# A nanobody against a DUF493 domain-containing protein from Reichenbachiellaceae

Target sequence: MSWDEKAFVEKLEGTHDFPDNYTFKFIVKPEHQPKVEALLPGAEIKLKPSSGNKYVSITLNQKMNSSQEVVEVYKQANKIEGIIAL

Starting nanobody, numbered sequentially along the chain: QVQLVESGGGLVQPGGSLRLSCAASGFTFSDYNMNWVRQPPGKGLEWVSDIGVIMGKTTYADSVEGRFTIIRDNDKKMVYLQMTSLKTEDTAVYYCARGDDDDDVDDPLGYLDYEGQGTQVTVSS

Folding the sequences together gives this model.
């Protein structure tokens, strides 16, 4: 699956002035929560389990130094089985 | 203004294949995750698949992994669901849904908008 990374970076730089706070929102099965938290060990974390506990929504907020750093987080997140990035 | 129009459903035998289509209009299609959800007879909605903007990542419910493929065409503003190895438990009305990033809802999948009428898939032996 290919995507237009350059277009994404341009959008990030158009909406943020790095270094800047960035909010990641991910949805995973609860068993994968530790892997998501490990993406940004120092981030502010908000957790919201689904009704029935089949999924958990994880919001990570952290100051990011560049658009490339944001992209790298998404590349690592993409390795997590069943992850949805919002 | 948002419109999602599903098509391509039908009656198939177990083991068969179908391709569902969703035509989208009224919003900037390339900015949103797109999803398929389904409603089996007498049951609530069940999430099926997501195709993302970021990384173009596709994700699937366990029950369809390896059998279904979600595809998007941003130029045509279309989402597809290629279904293979169909089972009777896949019988449902299928809806495409736009991913909304509003997080006021208690259910992570509750942010989905399903505006269309859906398309019926019936798998019978």

Every structure and every effect described here comes from a computed prediction, and none from a measurement.

## CDR2 and the strand leading into it

Step 1 is M55→E, in the nanobody's CDR2, and the mutant is predicted to underperform the starting design. The start therefore remains the reference, meaning the best design so far, on which each new mutation is made. Neither version docks reliably, so there are no contacts to interpret. A flexible, hydrophobic side chain has become a charged one, which would be costly if this position needs to be buried.

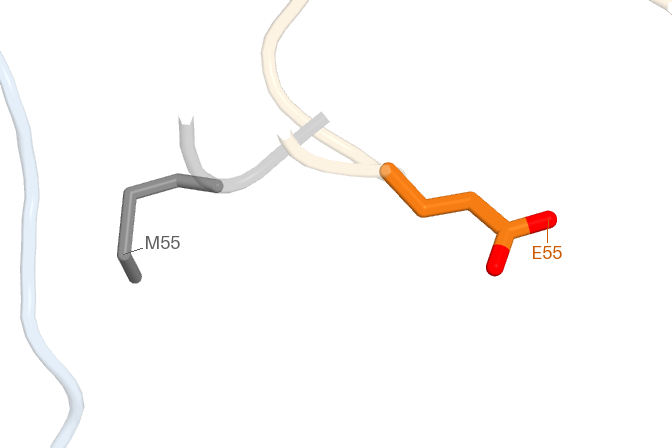
M55→E, with the old binder laid onto the new pose, the old side chain in gray and the new in orange; target residues, blue in the close-ups, are too distant to appear here. In every panel, a dashed line is a polar contact in that particular model; some don't hold up in repeat predictions, and the text doesn't count them.

Step 2 makes V53→F in the same loop, after which the modelled complex is about as stable as before. The pose is still uncertain. A larger hydrophobic side chain seems to be tolerated but brings no evident benefit by itself, and the reference keeps its valine.

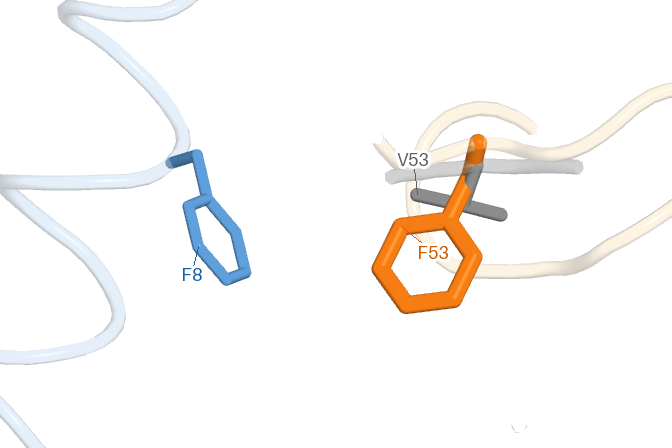
V53→F, beside target F8.

Step 3 is I54→T, which appears to compromise predicted binding and is set aside. Threonine keeps the β-branch of isoleucine but is smaller and carries a hydroxyl. Lost hydrophobic surface is a plausible cause, though there is no dependable pose to check it against.

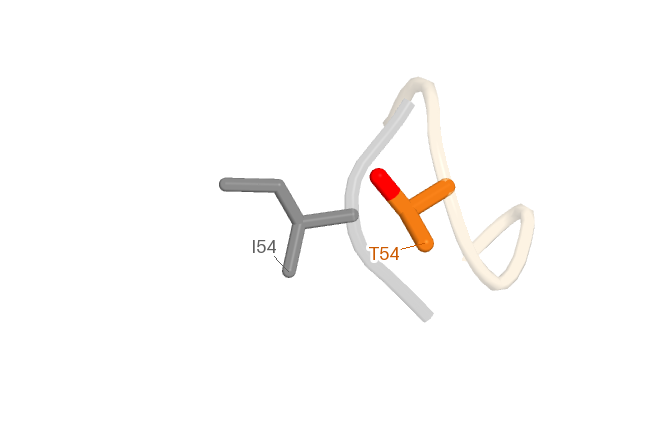
I54→T, with the old binder laid onto the new pose and no target residue near enough to draw.

Step 4 tries D50→T, on the strand just before CDR2; should it be adopted, the target is expected to be held more weakly. The mutation removes a negative charge and adds a branch close to the backbone. The docking is too uncertain to say which matters, and D50 stays.

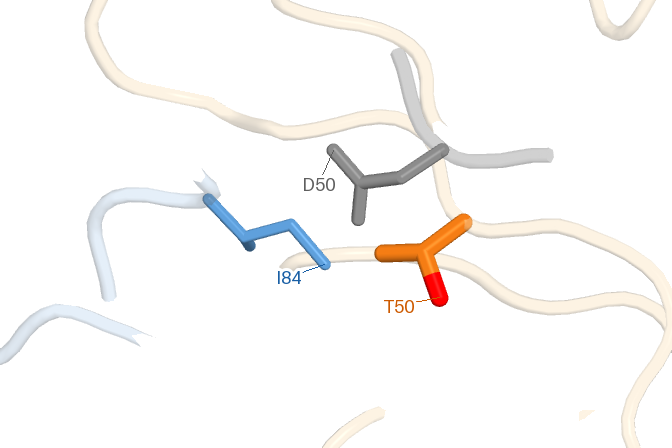
D50→T, beside target I84.

## The far end of CDR3 and the flank of CDR2

Step 5 moves to CDR3 with Y111→N, which binds worse than the reference in the prediction. A broad aromatic ring gives way to a small polar amide. The ring may supply useful packing, but with neither complex well defined, that is an inference from chemistry alone.

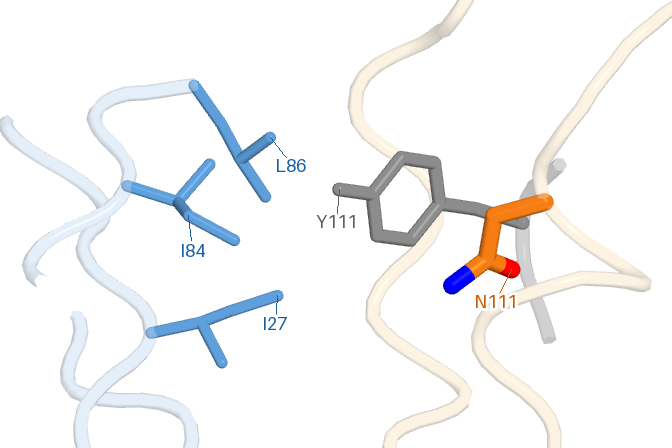
Y111→N, with target I27, I84 and L86.

In step 6, the binder with Y111→M is predicted to fall short of the reference. Again there is no trustworthy pose. Methionine is hydrophobic and fairly large, so the result suggests that something more particular about tyrosine matters, perhaps its flat, rigid shape.

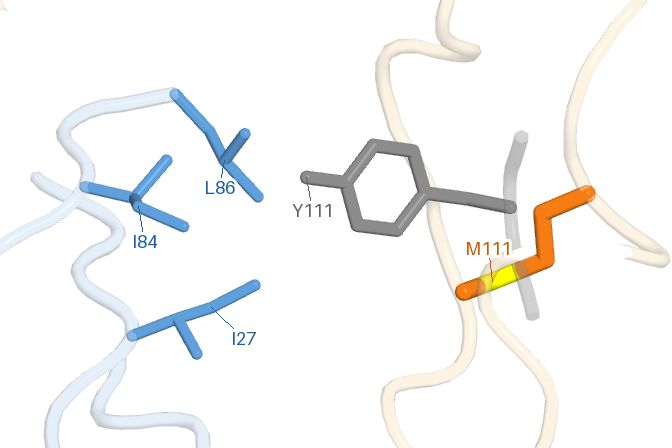
Y111→M, with target I27, I84 and L86.

Step 7 returns to CDR2 with K57→S, and the computed complex becomes less stable. Serine gives up both the reach and the positive charge of lysine. The unsettled pose cannot tell those losses apart.

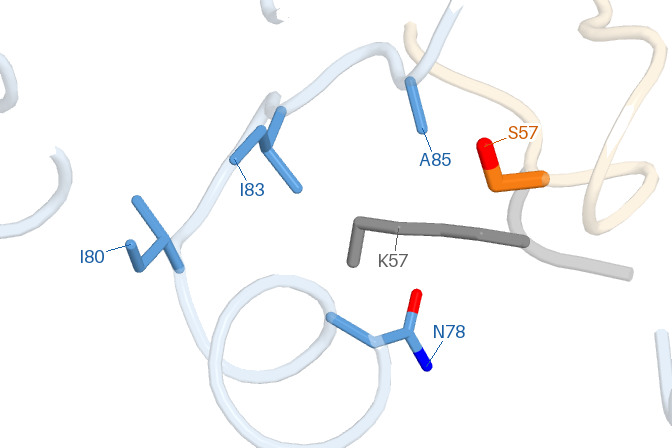
K57→S, with target N78, I80, I83 and A85.

Step 8, K57→H, appears to weaken binding in the model. Histidine is bulkier than serine and can donate hydrogen bonds, but it is shorter than lysine and mostly neutral. Both results would fit a need for a long, charged side chain, although there are no reliable contacts here to confirm it.

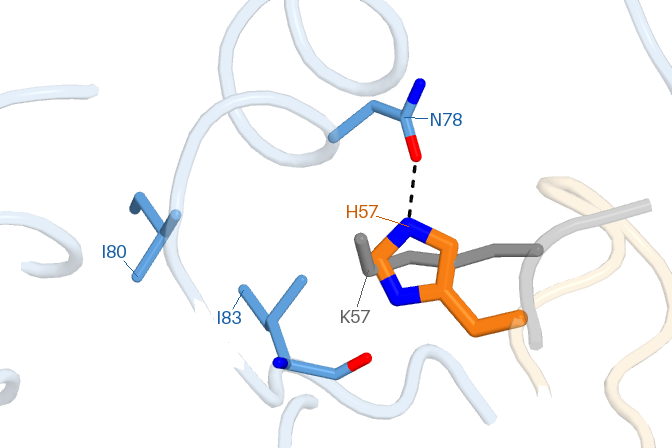
K57→H, with target N78, I80 and I83.

Step 9 combines T58→Y with Y111→V; were the pair adopted, the predicted hold on the target would be looser. Losing the ring at 111 is consistent with the earlier replacements there. However, neither mutation is tested alone and the docking remains ambiguous, so the blame cannot be assigned.

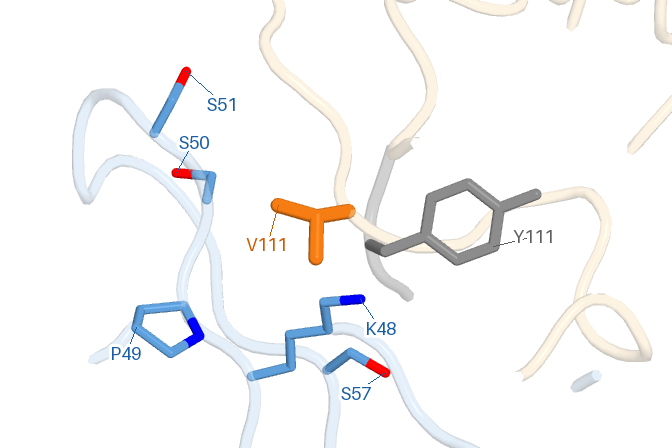
Y111→V, with the old binder laid onto the new pose, near target K48, P49, S50, S51 and S57.

Step 10 is Y111→D, which is computed to bind worse than the reference. Besides removing the ring, it adds another carboxylate to a CDR3 already crowded with aspartates. No convincing pose emerges, but loss of the tyrosine is the simplest explanation common to all the variants at this position.

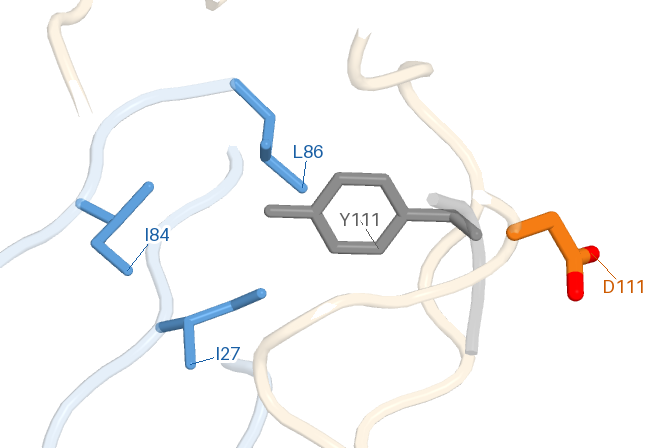
Y111→D, with target I27, I84 and L86.

In step 11, the binder with G110→S is predicted to underperform the reference, which is still the unchanged start. Glycine allows backbone angles that other residues find awkward, and CDR3 may need that freedom here. The complex is too poorly defined to offer an explanation from contacts.

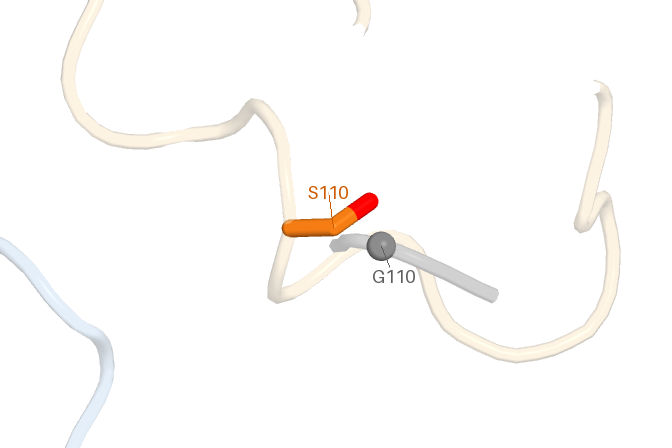
G110→S, with no target residue near enough to draw.

## The tip of CDR2

Step 12 makes V53→F and G56→F together, and the modelled complex is more stable. There is now a credible pose to read. Binder F56 lies against M1, S2 and W3 at the target's N-terminus, while binder F53 makes a backbone hydrogen bond to target W3.

An aromatic ring offers a tryptophan far more packing surface than glycine can, which may be what settles the loop. Since V53→F alone was about neutral, adding G56→F appears to make the difference, though whether it would work without F53 is untested. Both mutations enter the reference.

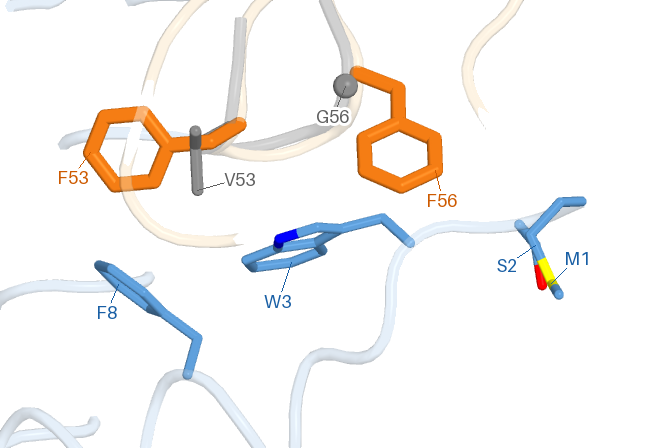
V53→F and G56→F, with target M1, S2, W3 and F8.

Step 13 repeats M55→E on this new background, where it appears to compromise predicted binding severely. In the reference, binder M55 nestles among target W3, Y74, K75 and N78. With glutamate, the complex no longer has a well-defined pose at all.

One might expect target K75 to welcome an acid, but the methionine also lies against aromatic residues. The likely problem is the cost of stripping water from a carboxylate in such surroundings, which would fit step 1 as well. M55 is retained.

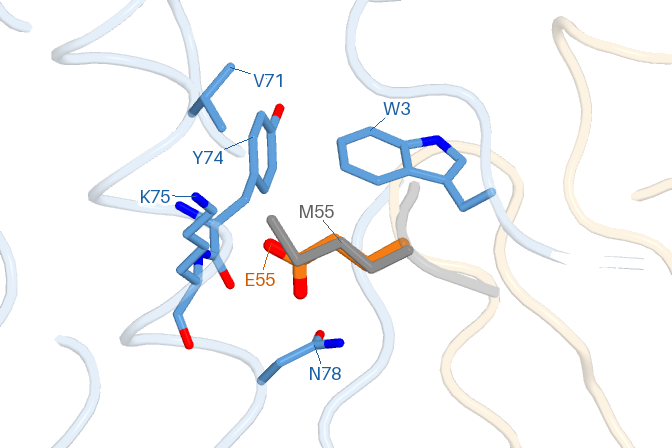
M55→E, with the variant laid onto the earlier design's pose, among target W3, V71, Y74, K75 and N78.

## The middle of CDR3

Step 14 is D106→Q, and with it the target is expected to be held more tightly. The aspartate rests against target S50 and S51, hydrogen bonding to both the backbone and the side chain of S51. Glutamine gives up those bonds and instead lies along target K48, P49, S50 and S57.

The rest of the interface shifts too. Binder W47, D50 and T59 all come into contact with target I84. Meanwhile binder M55 leaves target N78, and binder D103 loses its packing against target K25 and its salt bridge to target K48. A longer, neutral side chain may relieve repulsion within this acidic loop and let the nanobody seat itself against I84, so the benefit need not be local. Q106 is carried forward.

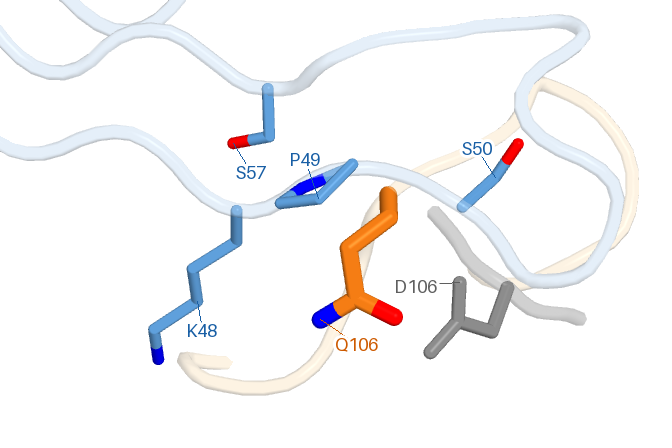
D106→Q, with the old binder laid onto the new pose, beside target K48, P49, S50 and S57.

## CDR1 and CDR2 against the target's helices

Step 15 makes D31→L in CDR1, and the mutant is predicted to bind far better than the reference. The aspartate forms a salt bridge with target K11. Leucine trades that for packing against A7, F8 and K11, which lie along one face of the target's N-terminal helix. An exposed salt bridge often yields little because water competes for both partners, whereas leucine can cover the alanine, the aromatic ring and the aliphatic stem of the lysine.

CDR2 adjusts alongside. Binder F53 now meets target F8, and binder I54 gains packing against target W3 and a backbone hydrogen bond to target N78. The backbone hydrogen bonds from binder F53 to target W3 and from binder D102 to target K25 disappear, as does the contact of binder M55 with target Y74. A continuous hydrophobic patch across CDR1 and CDR2 probably outweighs these losses. L31 joins the reference.

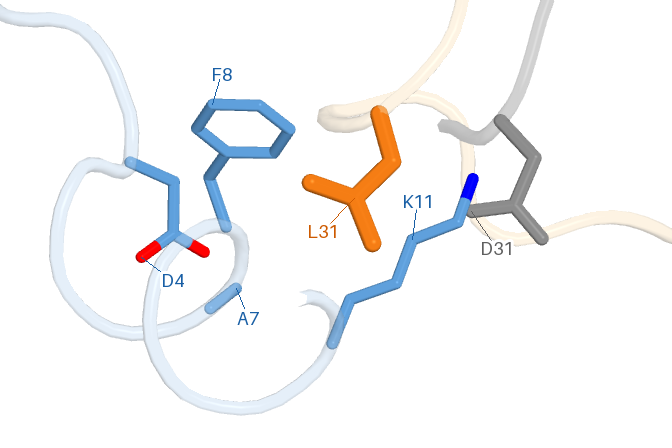
D31→L, with target D4, A7, F8 and K11.

In step 16, the binder with K57→Q is predicted to underperform the reference by a wide margin. The lysine rests on target N78 and hydrogen bonds to the backbone of target N78 and I80, just where a helix ends. Glutamine keeps the packing and the backbone bond at N78, adds a bond to that residue's side chain and touches target I83, but loses I80.

Elsewhere, binder D102 and D103 gain backbone hydrogen bonds to target K25, while binder I54 loses its bond to target N78 and binder V105 parts from target I27. The exposed carbonyls at a helix's C-terminal end suit a positive charge, and serine, histidine and glutamine presumably all fail to replace lysine's ammonium group. K57 stays.

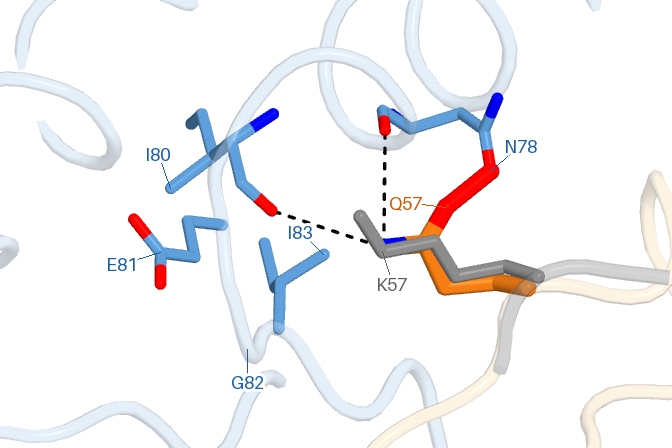
K57→Q, with target N78, I80, E81, G82 and I83.

## The interface as a whole

The best design overall is the one from step 15. It carries D31→L, V53→F, G56→F and D106→Q, has a confidently modelled interface, and is predicted to bind far better than the start.

Its sequence: QVQLVESGGGLVQPGGSLRLSCAASGFTFSLYNMNWVRQPPGKGLEWVSDIGFIMFKTTYADSVEGRFTIIRDNDKKMVYLQMTSLKTEDTAVYYCARGDDDDDVQDPLGYLDYEGQGTQVTVSS

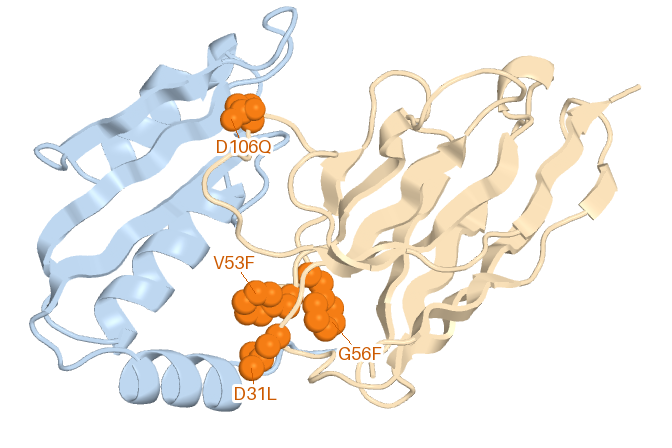
The whole final complex, with the target in pale blue, the binder in pale orange and the side chains that differ from the start as orange spheres.

Above all, the predictions favor a hydrophobic surface facing the target's N-terminal region and the neighbouring helix. Binder L31 covers target A7, F8 and K11, and binder F53 and F56 set aromatic rings against target F8 and W3, respectively. Binder I54 and M55 fill in against target W3, F8, Y74 and K75. Beside this patch, the preferred residue at binder position 57 is lysine, long and positively charged, reaching the backbone of target N78 and I80.

A second hydrophobic patch centres on target I84 and L86. Binder Y111 covers both, supported by binder W47, D50, T59 and P108 at I84 and by binder V105 at L86. The predictions favor keeping tyrosine at 111, glycine at 110 and aspartate at 50, with neutral glutamine at 106. Binder D101 and D103 pair with target K25, binder D104 with target K48, and binder D62 with target K29, although no step tests these acids directly.

The predictions argue against making binder position 54 smaller and polar, removing the ring at 111 or giving up the charge at 57. They also disfavor acids at 31, 55 and 106, even though a target lysine lies near each. At those positions, a neutral side chain that packs against the target is expected to serve better than an opposite charge.